# Substitutions in a minibinder against endoribonuclease YbeY

The starting design is a 78-residue minibinder that lays its first helix across the target, endoribonuclease YbeY. All structures and binding outcomes here are computed predictions, and none is measured.

Target sequence: MINVEIIRNYNKWREHRKINKGLIKKITQNVLVRFDNFSKIKQFELSILLTNTAEILTLNQQFRSIEKATNVLSFPNNELNWHNLYSKLEFLYYSDYMHLGDIAFCYEVIYNESCEQQKTFENHFIHMLIHSILHLIGFDHQNDTDANIMESLEIEILSYFGIPSPY

Starting binder: MNIFFYLRLVMRKQGLPVLPMRELRREILRQVDSAFEENPDAESLTFNFDLRGGGRSITVPVEFMTRERIDAALAAYE

Here is the predicted structure of the unmutated complex.
């Protein structure tokens, strides 16, 4: 079961009624069930901060030493490696509980990107959420091979929710 | 800045076990109340976490922990 805690620290997010705990649980569930590695865990937790440029810039500077606003920041709670999700036949996590980590979303950057890419705000958010969850479970895109694998998963999950490929 | 989100990230950076958010909020609020009872004029608060028998502390300026800021931070979880 997935417990999602949402912090709405910027009122513009409240205009998007579809962005709620139910949506985030549903997407997170869809990502996790693709990997048998998580099948023994009874409870997951995820913390979501829905915020603005000022707060994201502060977080990025304080925790990443980057003085720049960005669309999303992901803070994994676990040191997971996606190679264990594909390369090991029965690498199971044997815990009753797993906190996936914390994700902060910047309203203004996501809004501007959605306009530039001719997407709804909600569809662009869902893509960023999927991308962030994959990061929390150990995916990386430091090389072309890893990026292609991660992007293929994002496309497949988005398609399940009726959202066109962003690539 | 939401103080509870911030403190979770600080705890993780220091290698502390990260509690479920509800439990963390409860413990922070308990320590805030206790700290102001001991020194109403405090300029900073030190939170103590003894999660595995090894004490760790985090010091935060009091302006982040005013009643107004705590109430706003709790309301943001709705």
């Amino acid at each position: 079961m997935i417990n999602v805690e949402i912090i709405r620290n910027y009122n513009k997010w409240r205009e998007h009624r579809k962005i709620n705990k139910g949506l985030i649980k549903k997407i997170t569930q869809n990502v996790l069930v693709r990997f048998d590695n998580f099948s023994k865990i009874k409870q997951f937790e995820l913390s979501i901060l829905l915020t603005n440029t000022a707060e994201i810039l502060t977080l990025n500077q304080q925790f990443r030493s980057i003085e720049k606003a960005t669309n999303v920041l992901s803070f994994p709670n676990n040191e997971l490696n996606w190679h264990n999700l594909y390369s090991k036949l029965e690498f199971l996590y044997y815990s009753d509980y797993m906190h996936l980590g914390d994700i902060a979303f910047c309203y203004e950057v996501i809004y501007n990107e959605s306009c530039e890419q001719q997407k709804t705000f909600e569809n662009h958010f869902i893509h960023m959420l999927i991308h962030s969850i994959l990061h929390l479970i150990g995916f990386d895109h430091q090389n072309d091979t890893d990026a292609n694998i991660m992007e293929s998963l994002e496309i497949e999950i988005l398609s399940y929710f009726g959202i066109p490929s962003p690539y | 800045m939401n103080i509870f989100f911030y403190l979770r990230l600080v705890m993780r950076k220091q290698g502390l076990p990260v509690l479920p958010m509800r439990e963390l909020r409860r413990e922070i609020l308990r320590q805030v109340d206790s700290a102001f009872e001991e020194n109403p004029d405090a300029e900073s608060l030190t939170f103590n976490f003894d999660l595995r028998g090894g004490g760790r502390s985090i010091t935060v300026p009091v302006e982040f922990m005013t009643r107004e800021r705590i109430d706003a931070a709790l309301a943001a979880y709705e």

On binder helix 1, F5, Y6, L9 and V10 cover a largely hydrophobic target surface that includes I7, L49, F63 and F75, while the binder's R8 and R12 form salt bridges with target D102. Helix 2 meets target E5 and E45, and the binder's C-terminal end lies along the target strand carrying I7 and R8.

Each variant is compared with the baseline, the best design up to that point.

## A to S at position 73

Binder A73, in helix 3, has no steady contact with the target. Changing it to serine improves predicted binding, and the variant becomes the baseline.

The serine makes no steady contact either. Binder F5 now reaches target A104, but the contacts offer no direct explanation for the gain.

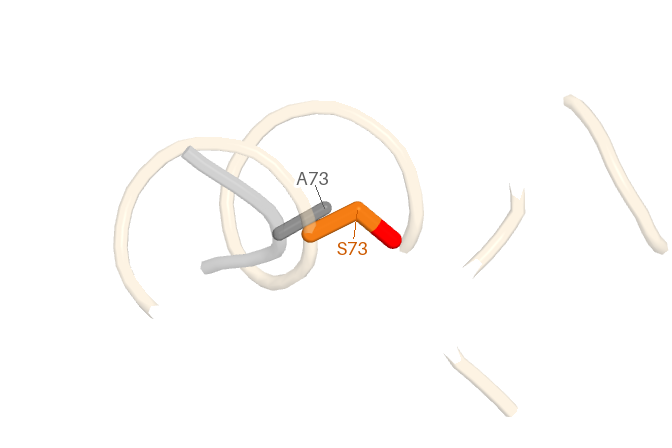
A to S at position 73, with the old side chain gray and the new one orange; target residues, blue in these close-ups, are too distant to appear. Dashes in these pictures mark polar contacts in a single prediction; the text goes by what most predictions agree on, which may be fewer bonds.

## R to F at position 12, A to E at position 76

In the baseline, binder R12 rests on target P76 and hydrogen-bonds to its backbone, while binder A76 shares a backbone hydrogen bond with target R8. The modelled interaction benefits from this pair of substitutions, and both are carried forward.

F12 lies against target P76 and N77. E76 keeps the backbone bond and adds packing with target I7 and N9, although binder F5 loses A104. Broader side-chain contact may explain the gain, but neither substitution can be credited alone.

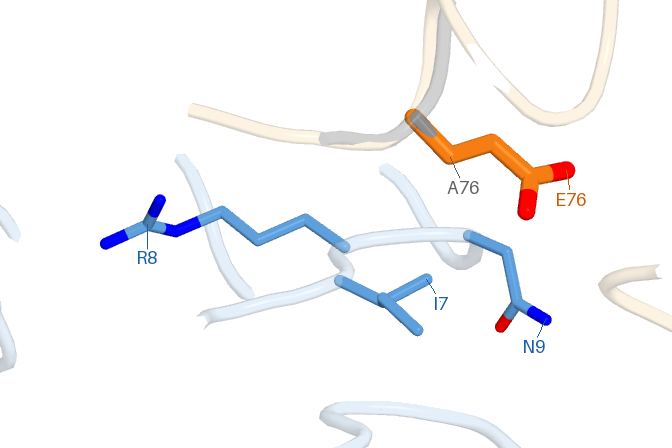
A to E at position 76, with target I7, R8 and N9.

## R to D at position 8, L to A at position 9

Binder R8 hydrogen-bonds to target N77 and H99 and forms a salt bridge with D102. Its neighbor L9 sits against target F63, F75 and D102. The predicted outcome is a large loss of affinity, so the baseline stands.

D8 keeps a hydrogen bond to H99 but places a negative charge beside D102. A9 still touches both phenylalanines but no longer reaches D102. Charge repulsion and reduced hydrophobic bulk probably both contribute.

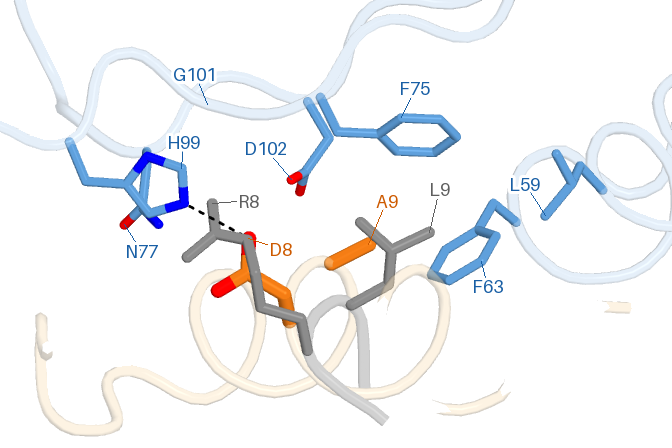
R to D at position 8 and L to A at position 9, with target F63, F75, H99 and D102.

## N to D at position 2

Binder N2 touches target I7 and hydrogen-bonds through its backbone to target E55. What follows from the substitution is an impairment of predicted binding, and the asparagine stays.

D2 makes the same contacts, while a few packing contacts elsewhere shift. Aspartate resembles asparagine in shape, so the likely cost is its charge, placed near acidic E55 and nonpolar I7.

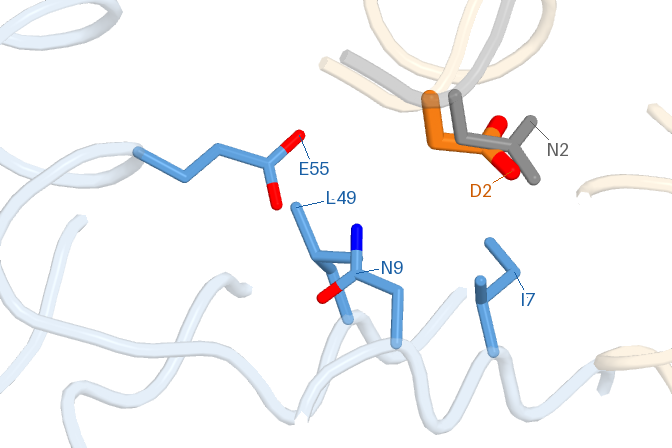
N to D at position 2, with target I7, N9, L49 and E55.

## E to W at position 78

The binder's last residue, E78, shares a backbone hydrogen bond with target I6. With tryptophan here, the modelled complex stays about as strong as before, and the baseline is unchanged.

W78 keeps that bond and spreads over target I6, R8, I19 and N20. More contact need not bring a predicted gain, perhaps because a terminal residue is mobile and costly to fix in place.

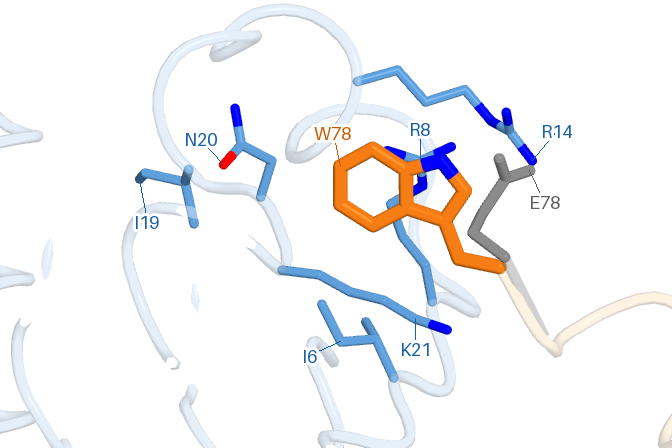
E to W at position 78, with target I6, R8, I19 and N20.

## L to A at position 9

This variant shortens only binder L9, which contacts target F63, F75 and D102. The computed verdict is a loss, and leucine is retained.

A9 loses D102, and binder F5 picks up target F75, I103 and A104, apparently without making up for the missing bulk. The loss is smaller than when position 8 also changes, which suggests that replacing that arginine with aspartate carries its own cost.

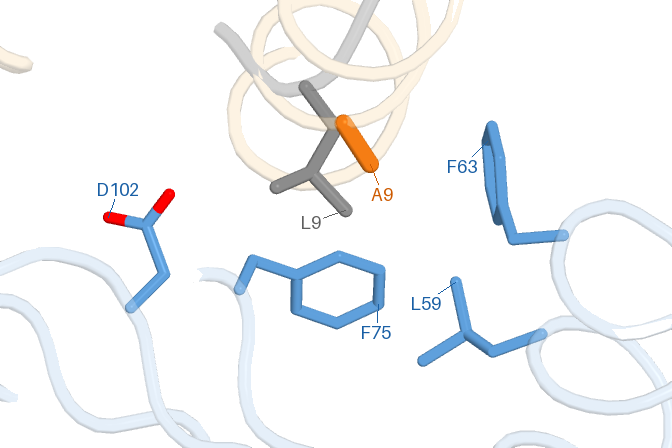
L to A at position 9, with target L59, F63, F75 and D102.

## L to Y at position 9, K to G at position 13

Binder L9 and K13, a helical turn apart, both lean on target F63. Substituting them together greatly weakens predicted binding, and neither change is kept.

The variant has no reliable placement on the target, so new contacts cannot be assigned. Tyrosine may crowd the leucine's site, and glycine may destabilize the helix.

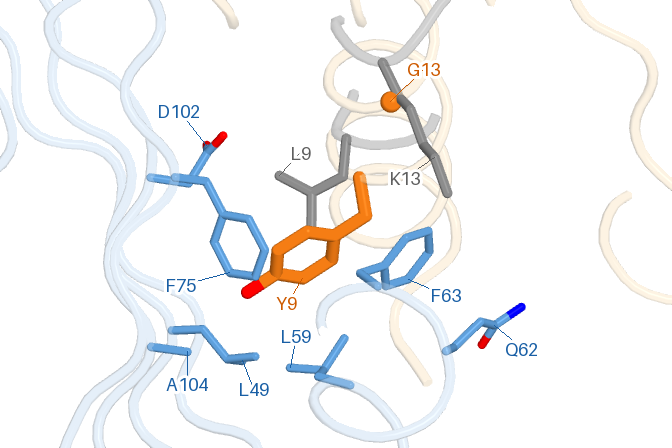
L to Y at position 9 and K to G at position 13, with target Q62, F63, F75 and D102.

## L to W at position 9, R to N at position 25

Binder L9 lies against target F63, F75 and D102, and R25, in helix 2, forms a salt bridge with target E5. The predicted interaction suffers severely, leaving the baseline in place.

Again the binding arrangement is uncertain. Asparagine cannot supply the salt bridge, and tryptophan may be too large. The variants at position 9 are consistent with a leucine-sized space, though both aromatic residues come with a second substitution.

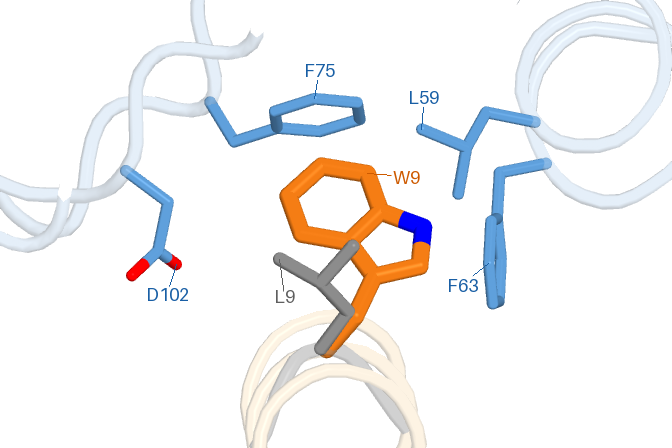
L to W at position 9, with target L59, F63, F75 and D102.

## Y to F at position 77

Binder Y77 rests on target I7. The predicted outcome of removing its hydroxyl is a gain of affinity, and this variant becomes the baseline.

F77 stays on I7, where a wholly nonpolar ring plausibly suits the isoleucine better. Elsewhere, binder F5 gains target I103 and A104, while binder M1 leaves T58 and L59, so some repositioning may also matter.

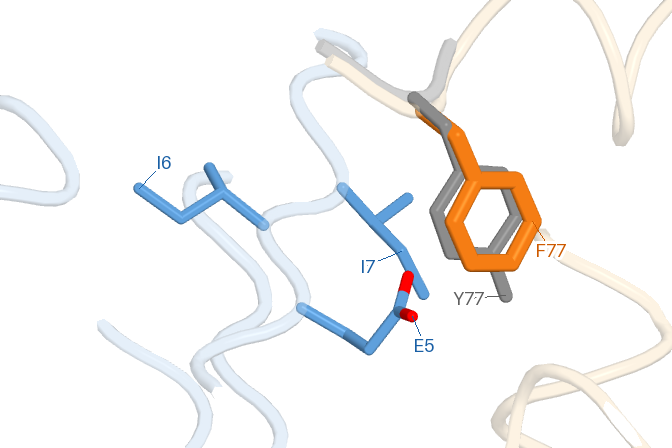
Y to F at position 77, with target E5, I6 and I7.

## N to D at position 2

In the baseline that now carries F77, binder N2 still contacts target I7 and E55. Changing it to aspartate brings a severe impairment of modelled binding and is not adopted.

The local contacts persist, but binder F5 loses target I7, and binder E76 loses its backbone bond to target R8. An unfavorable charge near E55 could be shifting the binder's seating.

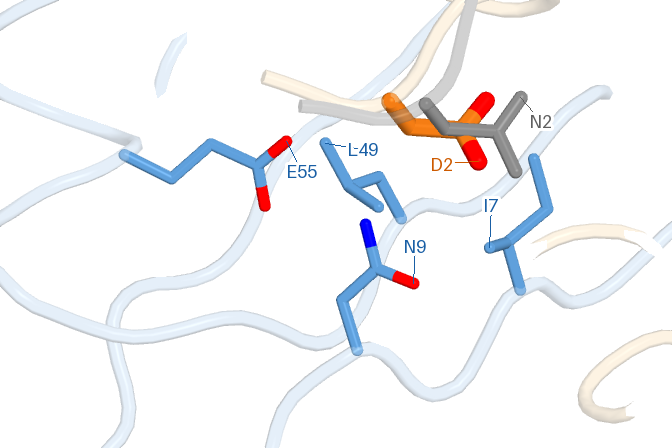
N to D at position 2, with target I7, N9, L49 and E55.

## R to D at position 52, F to L at position 64

Binder R52 and F64 are loop residues without steady target contacts. Owing to these substitutions, the modelled complex strengthens, and both enter the baseline.

Neither new residue contacts the target steadily. The interface contacts do not explain the gain, and the two effects cannot be separated.

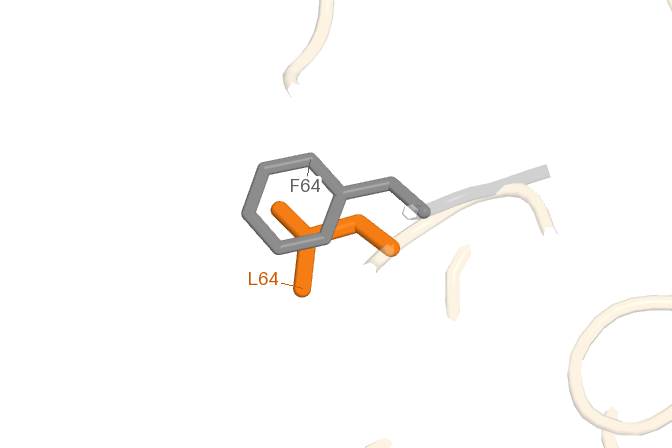
F to L at position 64, with no target residue near enough to draw.

## E to A at position 63

Binder E63 is another loop residue with no lasting target contact. The computed verdict on alanine is roughly neutral, so the baseline keeps glutamate.

A63 is likewise unengaged, which fits a position with little role in the interface.

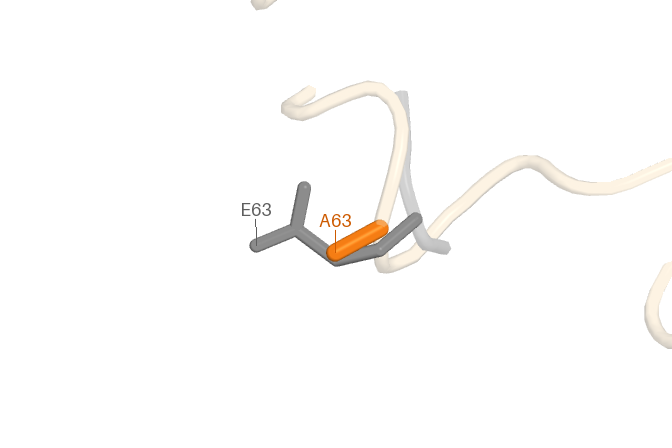
E to A at position 63, with no target residue near enough to draw.

## F to I at position 5, E to W at position 78

Binder F5 contacts target I7, L49, L59, D102, I103 and A104. Binder E78 now touches target I6 and K21, with a backbone bond to I6 and a salt bridge to target R8. Replacing both sharply weakens predicted binding, and the baseline holds.

I5 retains only I7 and D102, and W78 has no steady contact. Either loss could matter, since tryptophan's earlier neutral result comes from a baseline lacking that salt bridge.

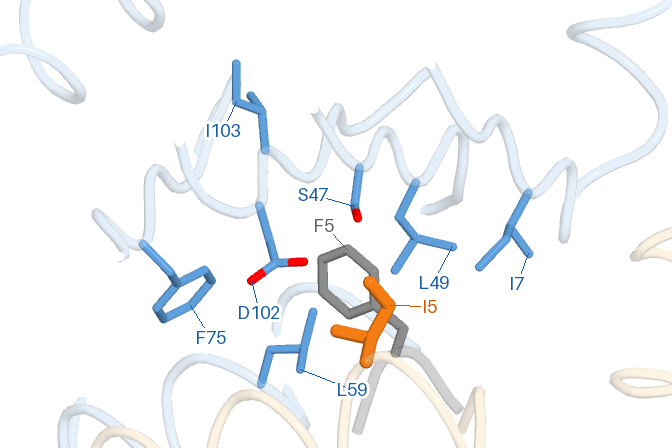
F to I at position 5, with target I7, L49, L59, D102 and I103.

## N to D at position 2

Binder N2 contacts target I7 and E55 in the baseline that includes D52 and L64. The modelled interaction suffers heavily with aspartate, which is set aside.

D2 preserves the local contacts, but binder F5, R8 and L9 lose contact with target L59, N77 and D102, respectively. The recurring penalty across baselines supports the inference that negative charge is unwelcome here.

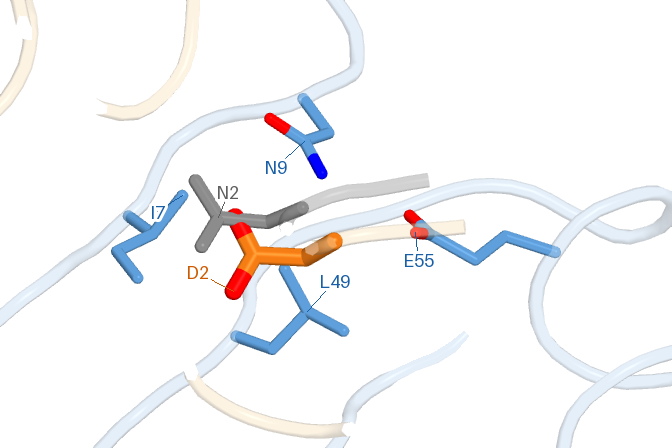
N to D at position 2, with target I7, N9, L49 and E55.

## E to Y at position 76, F to V at position 77

Binder E76 touches target N9 and shares a backbone bond with target R8, while binder F77 covers target I7. The predicted outcome is a large loss of affinity, and both substitutions are dropped.

Y76 keeps those contacts and adds packing on target R8, but V77 only grazes I6 and I7. Losing the ring on I7 is a plausible cause, though the tyrosine may share responsibility.

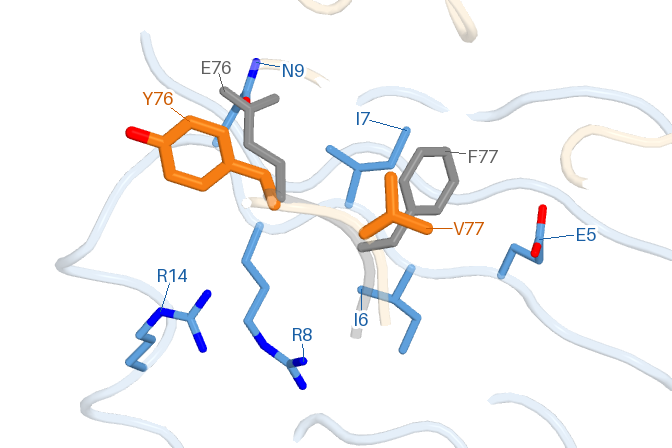
E to Y at position 76 and F to V at position 77, with target I6, I7, R8 and N9.

## F to I at position 5

Here only binder F5 changes, at its site among target I7, L49, L59, D102, I103 and A104. Predicted binding is severely impaired, so phenylalanine remains.

I5 reaches only L49 and D102. This substitution suffices for a large loss without any change at position 78. Isoleucine is hydrophobic too, but its shorter, branched shape probably cannot fill the space the ring occupies.

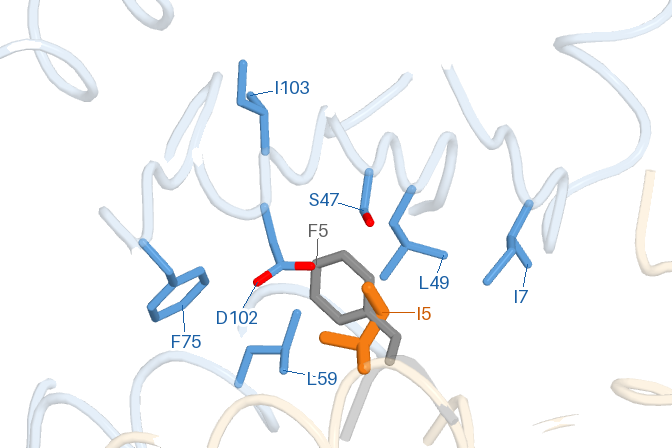
F to I at position 5, with target I7, L49, L59, D102 and I103.

## The best design and what the target favors

The best design carries S73, F12, E76, F77, D52 and L64. It is predicted to bind far better than the starting design, with a confidently modelled interface.

Final binder: MNIFFYLRLVMFKQGLPVLPMRELRREILRQVDSAFEENPDAESLTFNFDLDGGGRSITVPVELMTRERIDASLAEFE

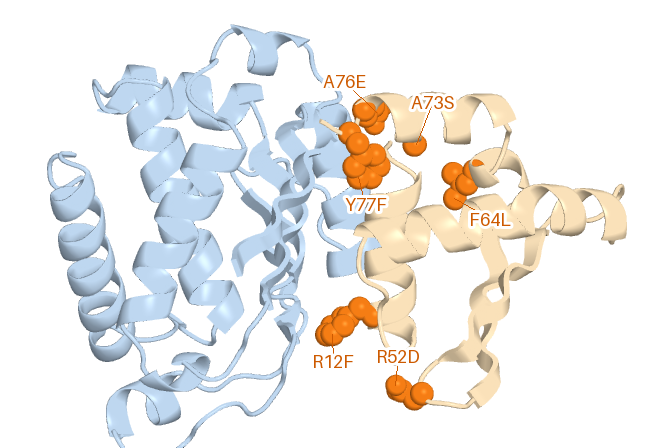
The final complex, with the target pale blue, the binder pale orange and the side chains that differ from the start as orange spheres.

The predictions favor a closely fitted hydrophobic core on binder helix 1: phenylalanine at position 5 against target I7, L49, L59 and A104, and leucine at position 9 against target F63 and F75. Beside this core, they favor arginine at position 8, paired with target D102, and neutral asparagine at position 2, near target E55.

At the C-terminal end, they favor phenylalanine at position 77 on target I7, flanked by residues whose backbones bond to target I6 and R8. F12 and E76 are supported only as a pair, as are D52 and L64, and the contacts leave the benefit of that second pair and of S73 unexplained.

The changes to avoid, on these predictions, are negative charge at positions 2 and 8 and smaller side chains at 5 and 9. Large aromatics at 9 and valine at 77 also look unfavorable, though that evidence comes only from combined substitutions.